# Nanobody mutants against a glutathione S-transferase domain

The target is the N-terminal domain of a glutathione S-transferase from Pseudomonadota.

Target sequence: MIKAVLLKIFREGVGGLMAFVSFLTSPRKIKRTPETQLLADKKVESMSLYQYFACPFCIKTRRAVHRLNIPMEYRDAQHRDSEHRNTLEQEGGQIKVPCLRIDHGDETTWLYESNDIIAYLNQQFDPSLEAALQQS

Starting nanobody, numbered sequentially along the chain: EVQLVESGGGLVQPGGSLTLSCAASGFVFYIFSMAWYRQAPGKKRELVAGINNKDRTNYMDSVKGRFTISRDNAKNSVYLQMNSLRAEDTAVYYCAAKDVVADEYGYWGQGTLVTVSS

Predicted starting complex, target first:
Amino acid sequence: MIKAVLLKIFREGVGGLMAFVSFLTSPRKIKRTPETQLLADKKVESMSLYQYFACPFCIKTRRAVHRLNIPMEYRDAQHRDSEHRNTLEQEGGQIKVPCLRIDHGDETTWLYESNDIIAYLNQQFDPSLEAALQQS
Amino acid sequence: EVQLVESGGGLVQPGGSLTLSCAASGFVFYIFSMAWYRQAPGKKRELVAGINNKDRTNYMDSVKGRFTISRDNAKNSVYLQMNSLRAEDTAVYYCAAKDVVADEYGYWGQGTLVTVSS
Repeated sequence: MIKAVLLKIFREGVGGLMAFVSFLTSPRKIKRTPETQLLADKKVESMSLYQYFACPFCIKTRRAVHRLNIPMEYRDAQHRDSEHRNTLEQEGGQIKVPCLRIDHGDETTWLYESNDIIAYLNQQFDPSLEAALQQS
Repeated sequence: EVQLVESGGGLVQPGGSLTLSCAASGFVFYIFSMAWYRQAPGKKRELVAGINNKDRTNYMDSVKGRFTISRDNAKNSVYLQMNSLRAEDTAVYYCAAKDVVADEYGYWGQGTLVTVSS
């Protein structure tokens, strides 16, 4: 019992340290005009990221969101009593994080896999990628 | 780079069958809506069939019961099975993709020609 409590404290402490180091080494935010930042902020209102605080894939995803300079709503799905965990299981179909929820009209889309989430968000919010895509 | 590459077009007799394929790349395929459009000479491009990211399908009235759209998310591909083909189905068929938040299809293939003739 004491060993199980100490192992839990160690695991959460390591995850907390990794999240702290990730914060200290955060990538630079892209900068927008106030007008284009307002559009980005409005666009992200239809999105939320289901995540665990110390999950390495979630940390990677939050770093990408930080660079994109958008106010993503984070939803903690780690605890069994969490409404977000229940919603992720019942509406998303599986308890797997990170997961990007996208609301559009009466429909909701659930995008799993950190690399897919990052690729989608870059496509939506990175002006350099949008310009290159349009030129293709 | 977003790419949609159609294949499977050709010459077929009335009453025949043909399967069109569209291979997609450069985007997160399984969350996009996909569609087949067609354009006959001198006519406007028209929606033939669509399939959203939840496999919900829709068809123009003249192809219902004859055409079936499907998708394979593991292969990043969408298909159009065309049965009981008629001369009026002769057209260039285009694969199209739409982001879930977009109002209109924004990504298009080059098209594949289907000719239904005796």

All structures and outcomes here come from computation, not from experiment.

(1) Q: True or false: Y to W at position 30, in the binder's CDR1, strengthens predicted binding. A: False; it gets weaker. Binder Y30 rests against target L111 and hydrogen bonds to the backbone of target Y112. Tryptophan is bulkier and lacks the hydroxyl, which may spoil that fit, but the mutant cannot be placed reliably on the target. The starting nanobody remains the current lead.

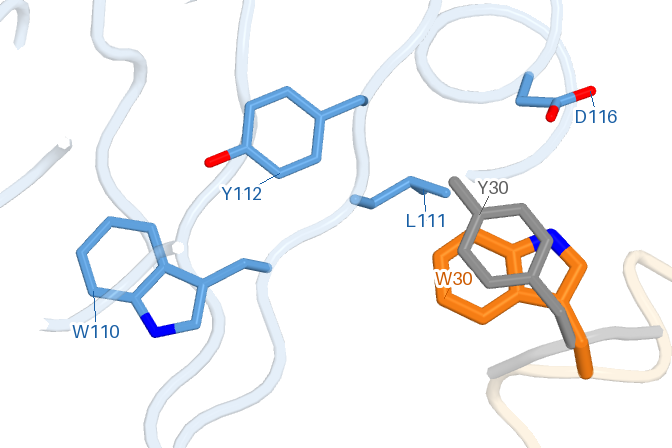
Y to W at position 30, with the old side chain in gray, the new one in orange and target W110, L111, Y112 and D116 in blue. In every panel, a dashed line is a polar contact in that particular model; the description keeps to bonds found in a majority of the models.

(2) Q: With F to H at position 27, also in CDR1, is binding expected to be better or worse than the current lead's? A: Worse; predicted binding drops. Binder F27 only grazes target Q123, and the mutant has no dependable bound model, so the contacts do not explain the loss.

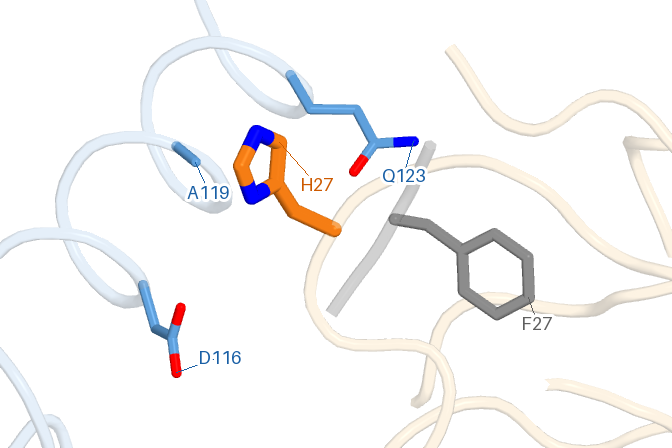
F to H at position 27, with target D116, A119 and Q123.

(3) Q: Does V to P at position 100, in CDR3, make a poorer predicted binder? A: No, a far better one. Valine lies against target H104 and bonds to it through its own backbone. Proline instead packs against target I102 and T109, while binder V101 (through its backbone) and D103 take up hydrogen bonds to H104. The rigid ring may set the loop in a shape that suits these target strands. This mutant becomes the current lead.

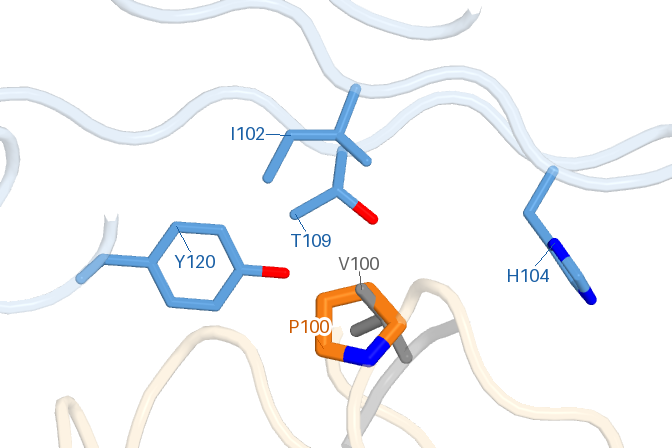
V to P at position 100, with target I102, H104, T109 and Y120.

(4) Q: True or false: V to Y at position 101, in CDR3, improves modelled binding. A: False; it weakens. Tyrosine keeps the backbone hydrogen bond to target H104 and reaches target K43, but binder P100 loses its contact with target I102. Making room for the large ring may pull the neighboring proline out of place.

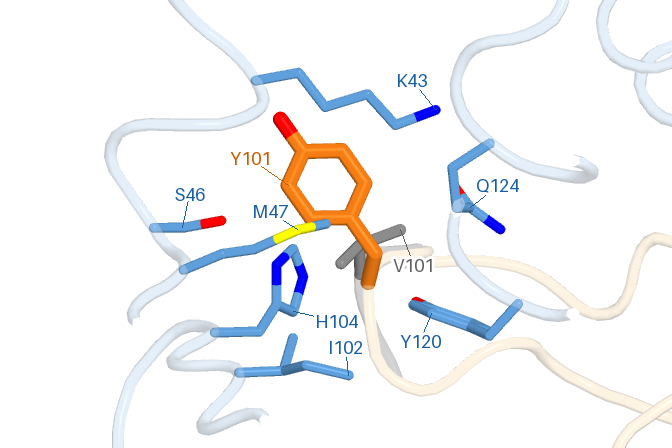
V to Y at position 101, with target K43, I102 and H104.

(5) Q: Take two CDR3 replacements, D to W at position 99 and A to H at position 102. Is predicted binding better or worse? A: Far worse. Binder D99 hydrogen bonds to target Y120 and Q124 and also lies against Y120, whereas binder A102 hardly meets target H104. The mutant yields no trustworthy complex. Losing the aspartate's bonds to the target helix is a plausible cause, though the two replacements cannot be judged separately.

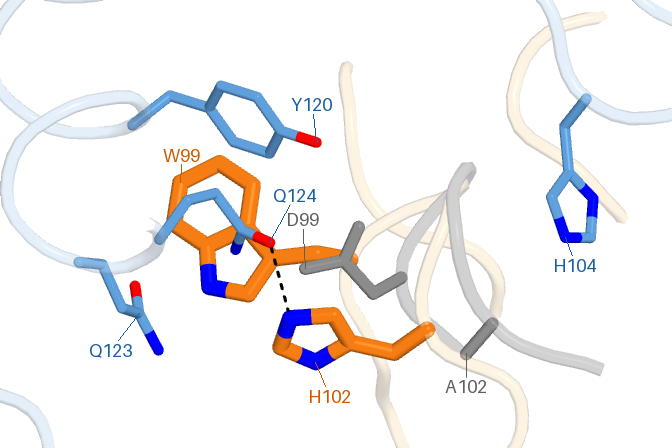
D to W at position 99 and A to H at position 102, with target H104, Y120, Q123 and Q124.

(6) Q: Is the mutant with V to P at position 101 predicted to bind more poorly than the current lead? A: Yes, much more poorly. The new proline retains the backbone bond to target H104 and contacts target I102, but binder P100 loses its own hold on I102. Two consecutive prolines may constrain CDR3 too tightly; the contacts alone do not account for so large a drop.

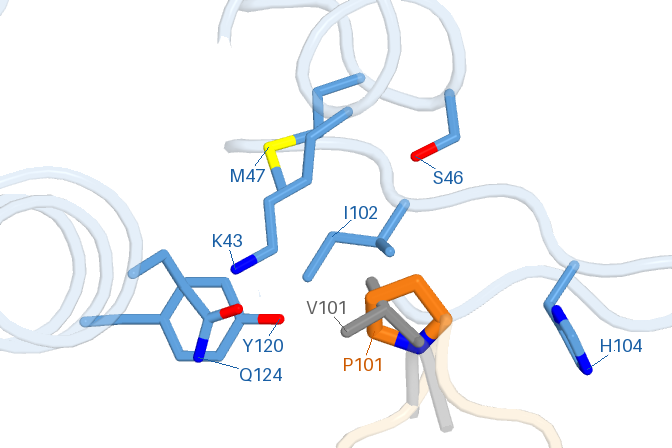
V to P at position 101, with target K43, I102 and H104.

(7) Q: True or false: V to T at position 101 strengthens computed binding. A: False; it is essentially unchanged. Threonine has nearly the shape of valine, with a hydroxyl in place of one methyl, and makes the same hydrogen bond to target H104. That bond uses the binder's backbone, which probably explains why so similar a side chain matters little. The current lead keeps valine.

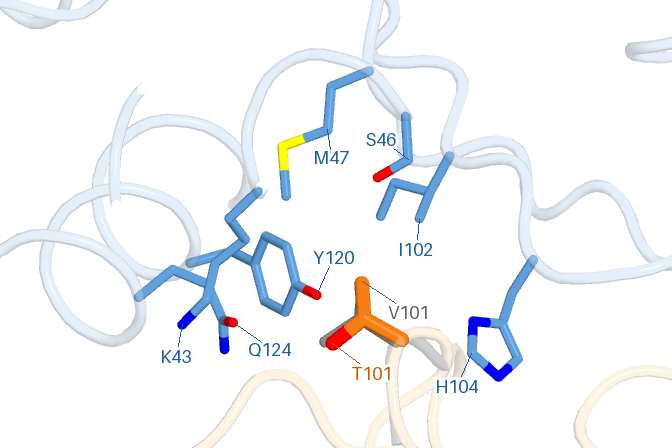
V to T at position 101, with target K43, I102 and H104.

(8) Q: Would I to F at position 31, in CDR1, be expected to give better or worse binding? A: Worse, by a wide margin. Binder I31 nestles among target T109, L111 and Y120, where a strand meets a helix. With phenylalanine, no convincing bound arrangement emerges. This largely hydrophobic spot seems to fit a branched aliphatic side chain and to lack room for a broad, flat ring.

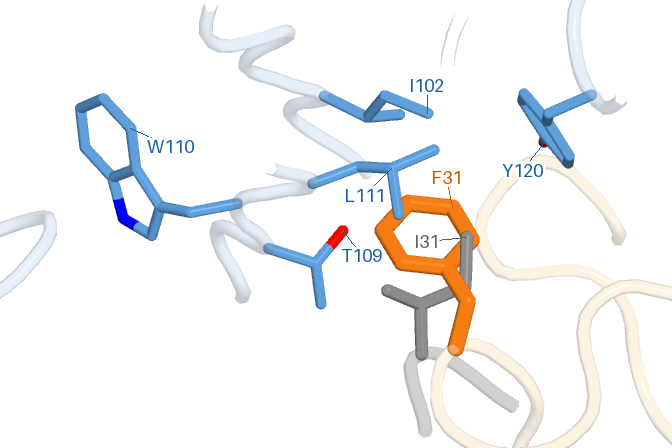
I to F at position 31, with target T109, L111 and Y120.

(9) Q: Does P to I at position 100 give a poorer predicted binder than the current lead? A: Yes, a poorer one. Isoleucine preserves the packing against target I102 and T109 and adds target H104, yet binder V101 and D103 both lose their hydrogen bonds to H104. Those bonds are also absent with valine here, suggesting that proline helps by positioning its neighbors.

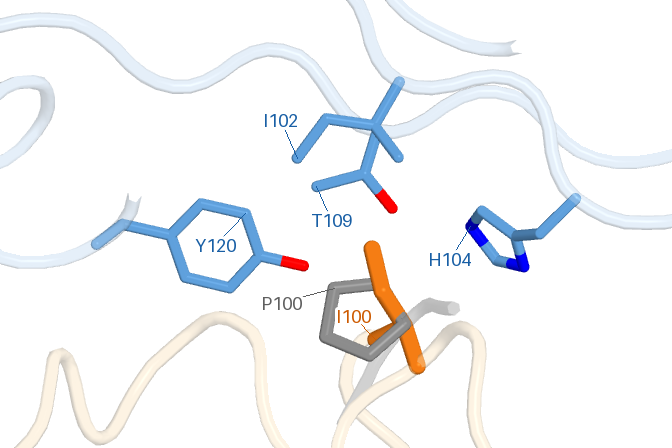
P to I at position 100, with target I102, H104 and T109.

(10) Q: True or false: Y to F at position 30 tightens predicted binding. A: False; it gets weaker. The ring still sits against target L111, but removing the hydroxyl removes the hydrogen bond to the backbone of target Y112. Binder V28 also shifts from target D116 to Y120, and binder P100 parts from target T109. Position 30 appears to benefit from a well-placed polar contact.

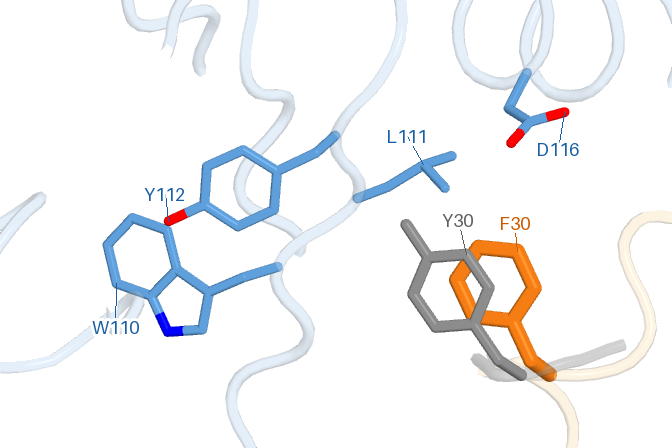
Y to F at position 30, with target L111, Y112 and D116.

(11) Q: Suppose the binder carries D to F at position 99 and P to V at position 100. Is modelled binding better or worse? A: Much worse. Phenylalanine cannot reproduce the aspartate's hydrogen bonds to target Y120 and Q124, and the proline that meets target I102 and T109 is gone. No reliable structure shows what takes their place. Valine already trails proline at position 100, so the loss cannot be assigned to position 99 alone.

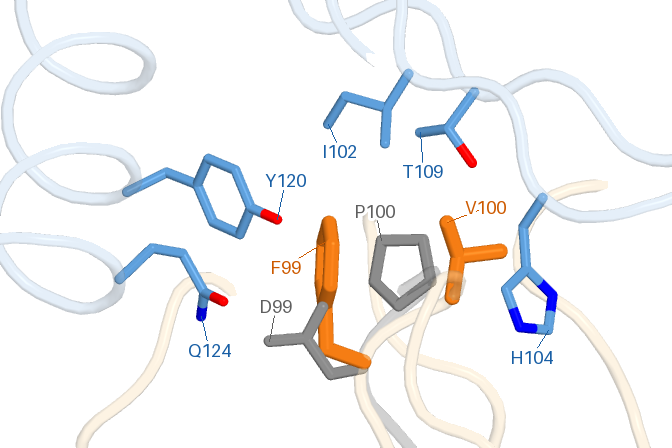
D to F at position 99 and P to V at position 100, with target I102, T109, Y120 and Q124.

(12) Q: Is the CDR3 mutant with V to L at position 101 and Y to Q at position 107 a poorer predicted binder? A: No, it is a better one. Leucine keeps the backbone bond to target H104 and adds packing against target K43 and I102. Unlike tyrosine or proline here, it does not cost binder P100 its I102 contact. Binder Y107 has no stable partner at this stage, and glutamine just brushes target L133. Leucine's longer reach is a plausible explanation, but neither replacement is tested alone. Both enter the current lead.

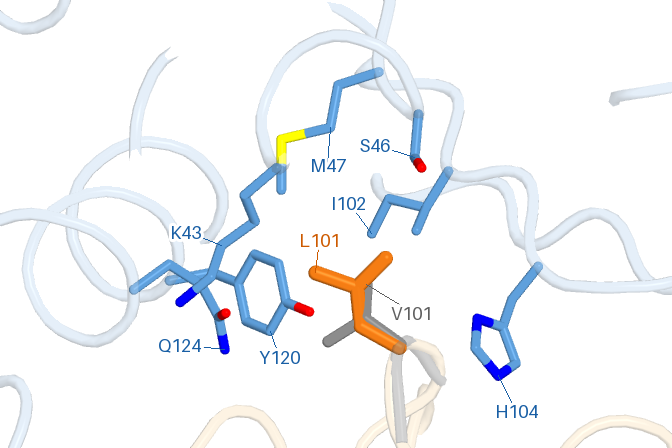
V to L at position 101, with target K43, I102 and H104.

(13) Q: True or false: G to K at position 26, in CDR1, strengthens predicted binding. A: False; it weakens. The backbone of binder G26 hydrogen bonds to target Q123. Lysine loses that bond and finds no lasting partner, although binder V28 gains contact with target L111. Glycine allows backbone angles that other residues disfavor, and the bond may depend on them.

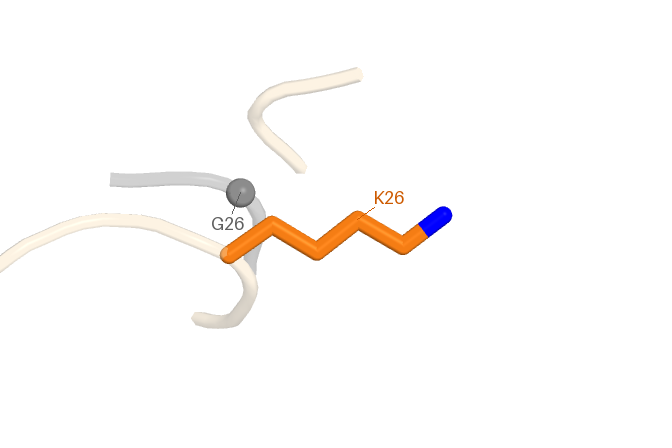
G to K at position 26, with no target residue near enough to be drawn.

(14) Q: With N to D at position 53, in CDR2, and Q to Y at position 107, in CDR3, is computed binding better or worse? A: Worse; it drops. Aspartate keeps the asparagine's hydrogen bond to target T109, and tyrosine trades a glancing contact with target L133 for a hydrogen bond to target Q123. Binder F32 gains packing against target Y120, and binder P100 a backbone bond to target H104. However, P100 leaves target I102 and T109, and binder G26 loses its bond to Q123. The losses seem to outweigh the gains, and either replacement could be responsible.

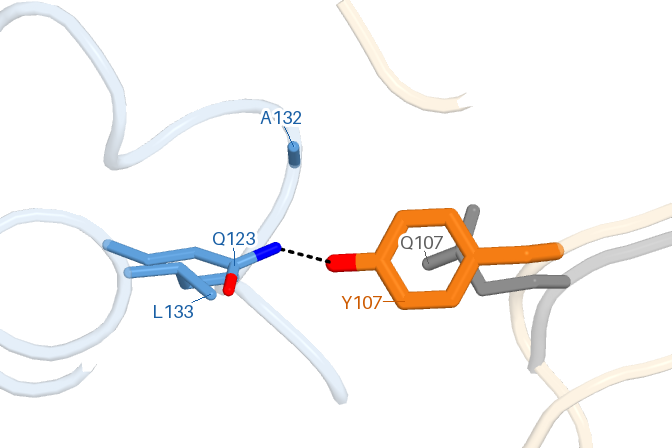
Q to Y at position 107, with target Q123, A132 and L133.

(15) Q: Does F to R at position 32, in CDR1, make a poorer binder in the predictions? A: Yes, a poorer one. Phenylalanine only skims target Y120, and arginine does little more, lightly touching target Y120 and Q123. Meanwhile binder P100 loses contact with target I102. The effect may be indirect, with the charged side chain disturbing how CDR3 sits.

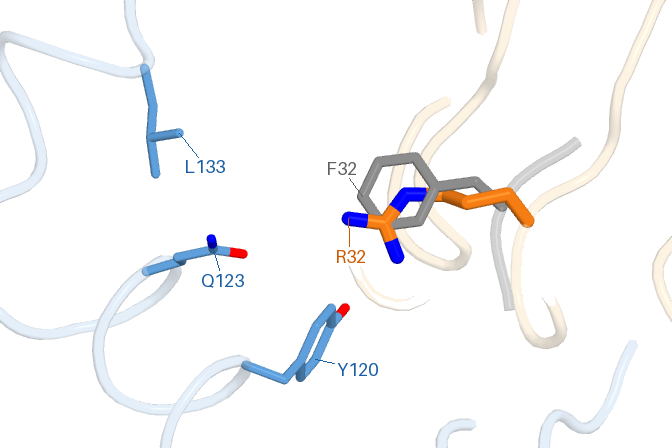
F to R at position 32, with target Y120, Q123 and L133.

(16) Q: True or false: Y to K at position 30 strengthens predicted binding. A: True; it improves. Lysine gives up the tyrosine's contacts with target L111 and Y112 to lie against target D116 and form a salt bridge with it. Binder V28 also gains packing against target Y120. A complementary charge, which neither tryptophan nor phenylalanine offers, apparently more than repays the lost contacts. This mutant becomes the current lead.

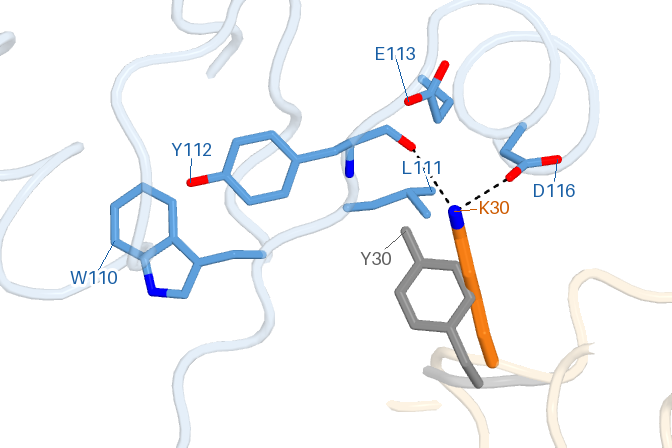
Y to K at position 30, with target L111, Y112, E113 and D116.

(17) Q: Consider G to V at position 26 together with V to G at position 28, both in CDR1. Is binding expected to be better or worse? A: Far worse. In the current lead, binder G26 bonds through its backbone to target Q123, and binder V28 covers target D116, A119 and Y120 on the same helix. The mutant's position on the target is uncertain. Valine at 26 may strain the loop, and glycine at 28 has no side chain to pack, but their shares of the loss are unknown. Neither is kept.

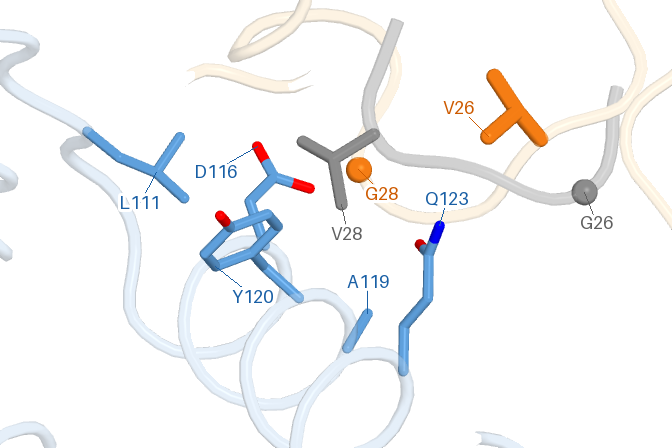
G to V at position 26 and V to G at position 28, with target D116, A119, Y120 and Q123.

The best design overall is mutant 16, predicted to bind far better than the starting nanobody and with a confidently modelled interface. It carries Y to K at position 30, V to P at position 100, V to L at position 101 and Y to Q at position 107.

Final sequence: EVQLVESGGGLVQPGGSLTLSCAASGFVFKIFSMAWYRQAPGKKRELVAGINNKDRTNYMDSVKGRFTISRDNAKNSVYLQMNSLRAEDTAVYYCAAKDPLADEYGQWGQGTLVTVSS

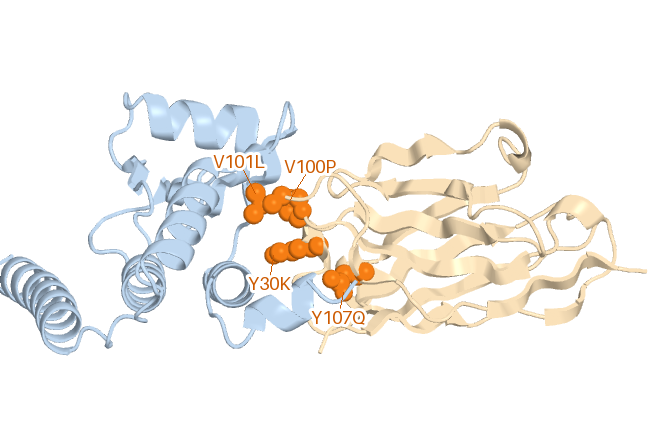
The whole final complex, with the target in pale blue, the binder in pale orange and the side chains that differ from the start as orange spheres.

Along the target helix from D116 to Q124, the predictions favor a binder with glycine at 26 for the backbone bond to Q123, a compact hydrophobic valine at 28, a positive lysine at 30 facing D116, and aspartate at 99 to bond with Y120 and Q124. The evidence for positions 28 and 99 rests on contacts and paired replacements. Isoleucine at 31 links this helix to target T109 and L111.

On the target strands, they favor proline at 100 against I102 and T109, with the binder's backbone at 101 and its D103 both bonding to target H104. Leucine at 101, reaching target K43 and I102, is favored together with glutamine at 107, which in the final model bonds to the backbone of target L133. Binder N53 and K54 add hydrogen bonds to target T109 and the backbone of T108, respectively.

The predictions argue against tryptophan or phenylalanine at binder position 30, phenylalanine at 31, valine or isoleucine at 100, and tyrosine or proline at 101. They also disfavor lysine at 26, histidine at 27, arginine at 32 and, tentatively, aromatic rings at 99. A new contact tends not to improve predicted binding when it costs binder P100 its packing or breaks the hydrogen bonds to target H104.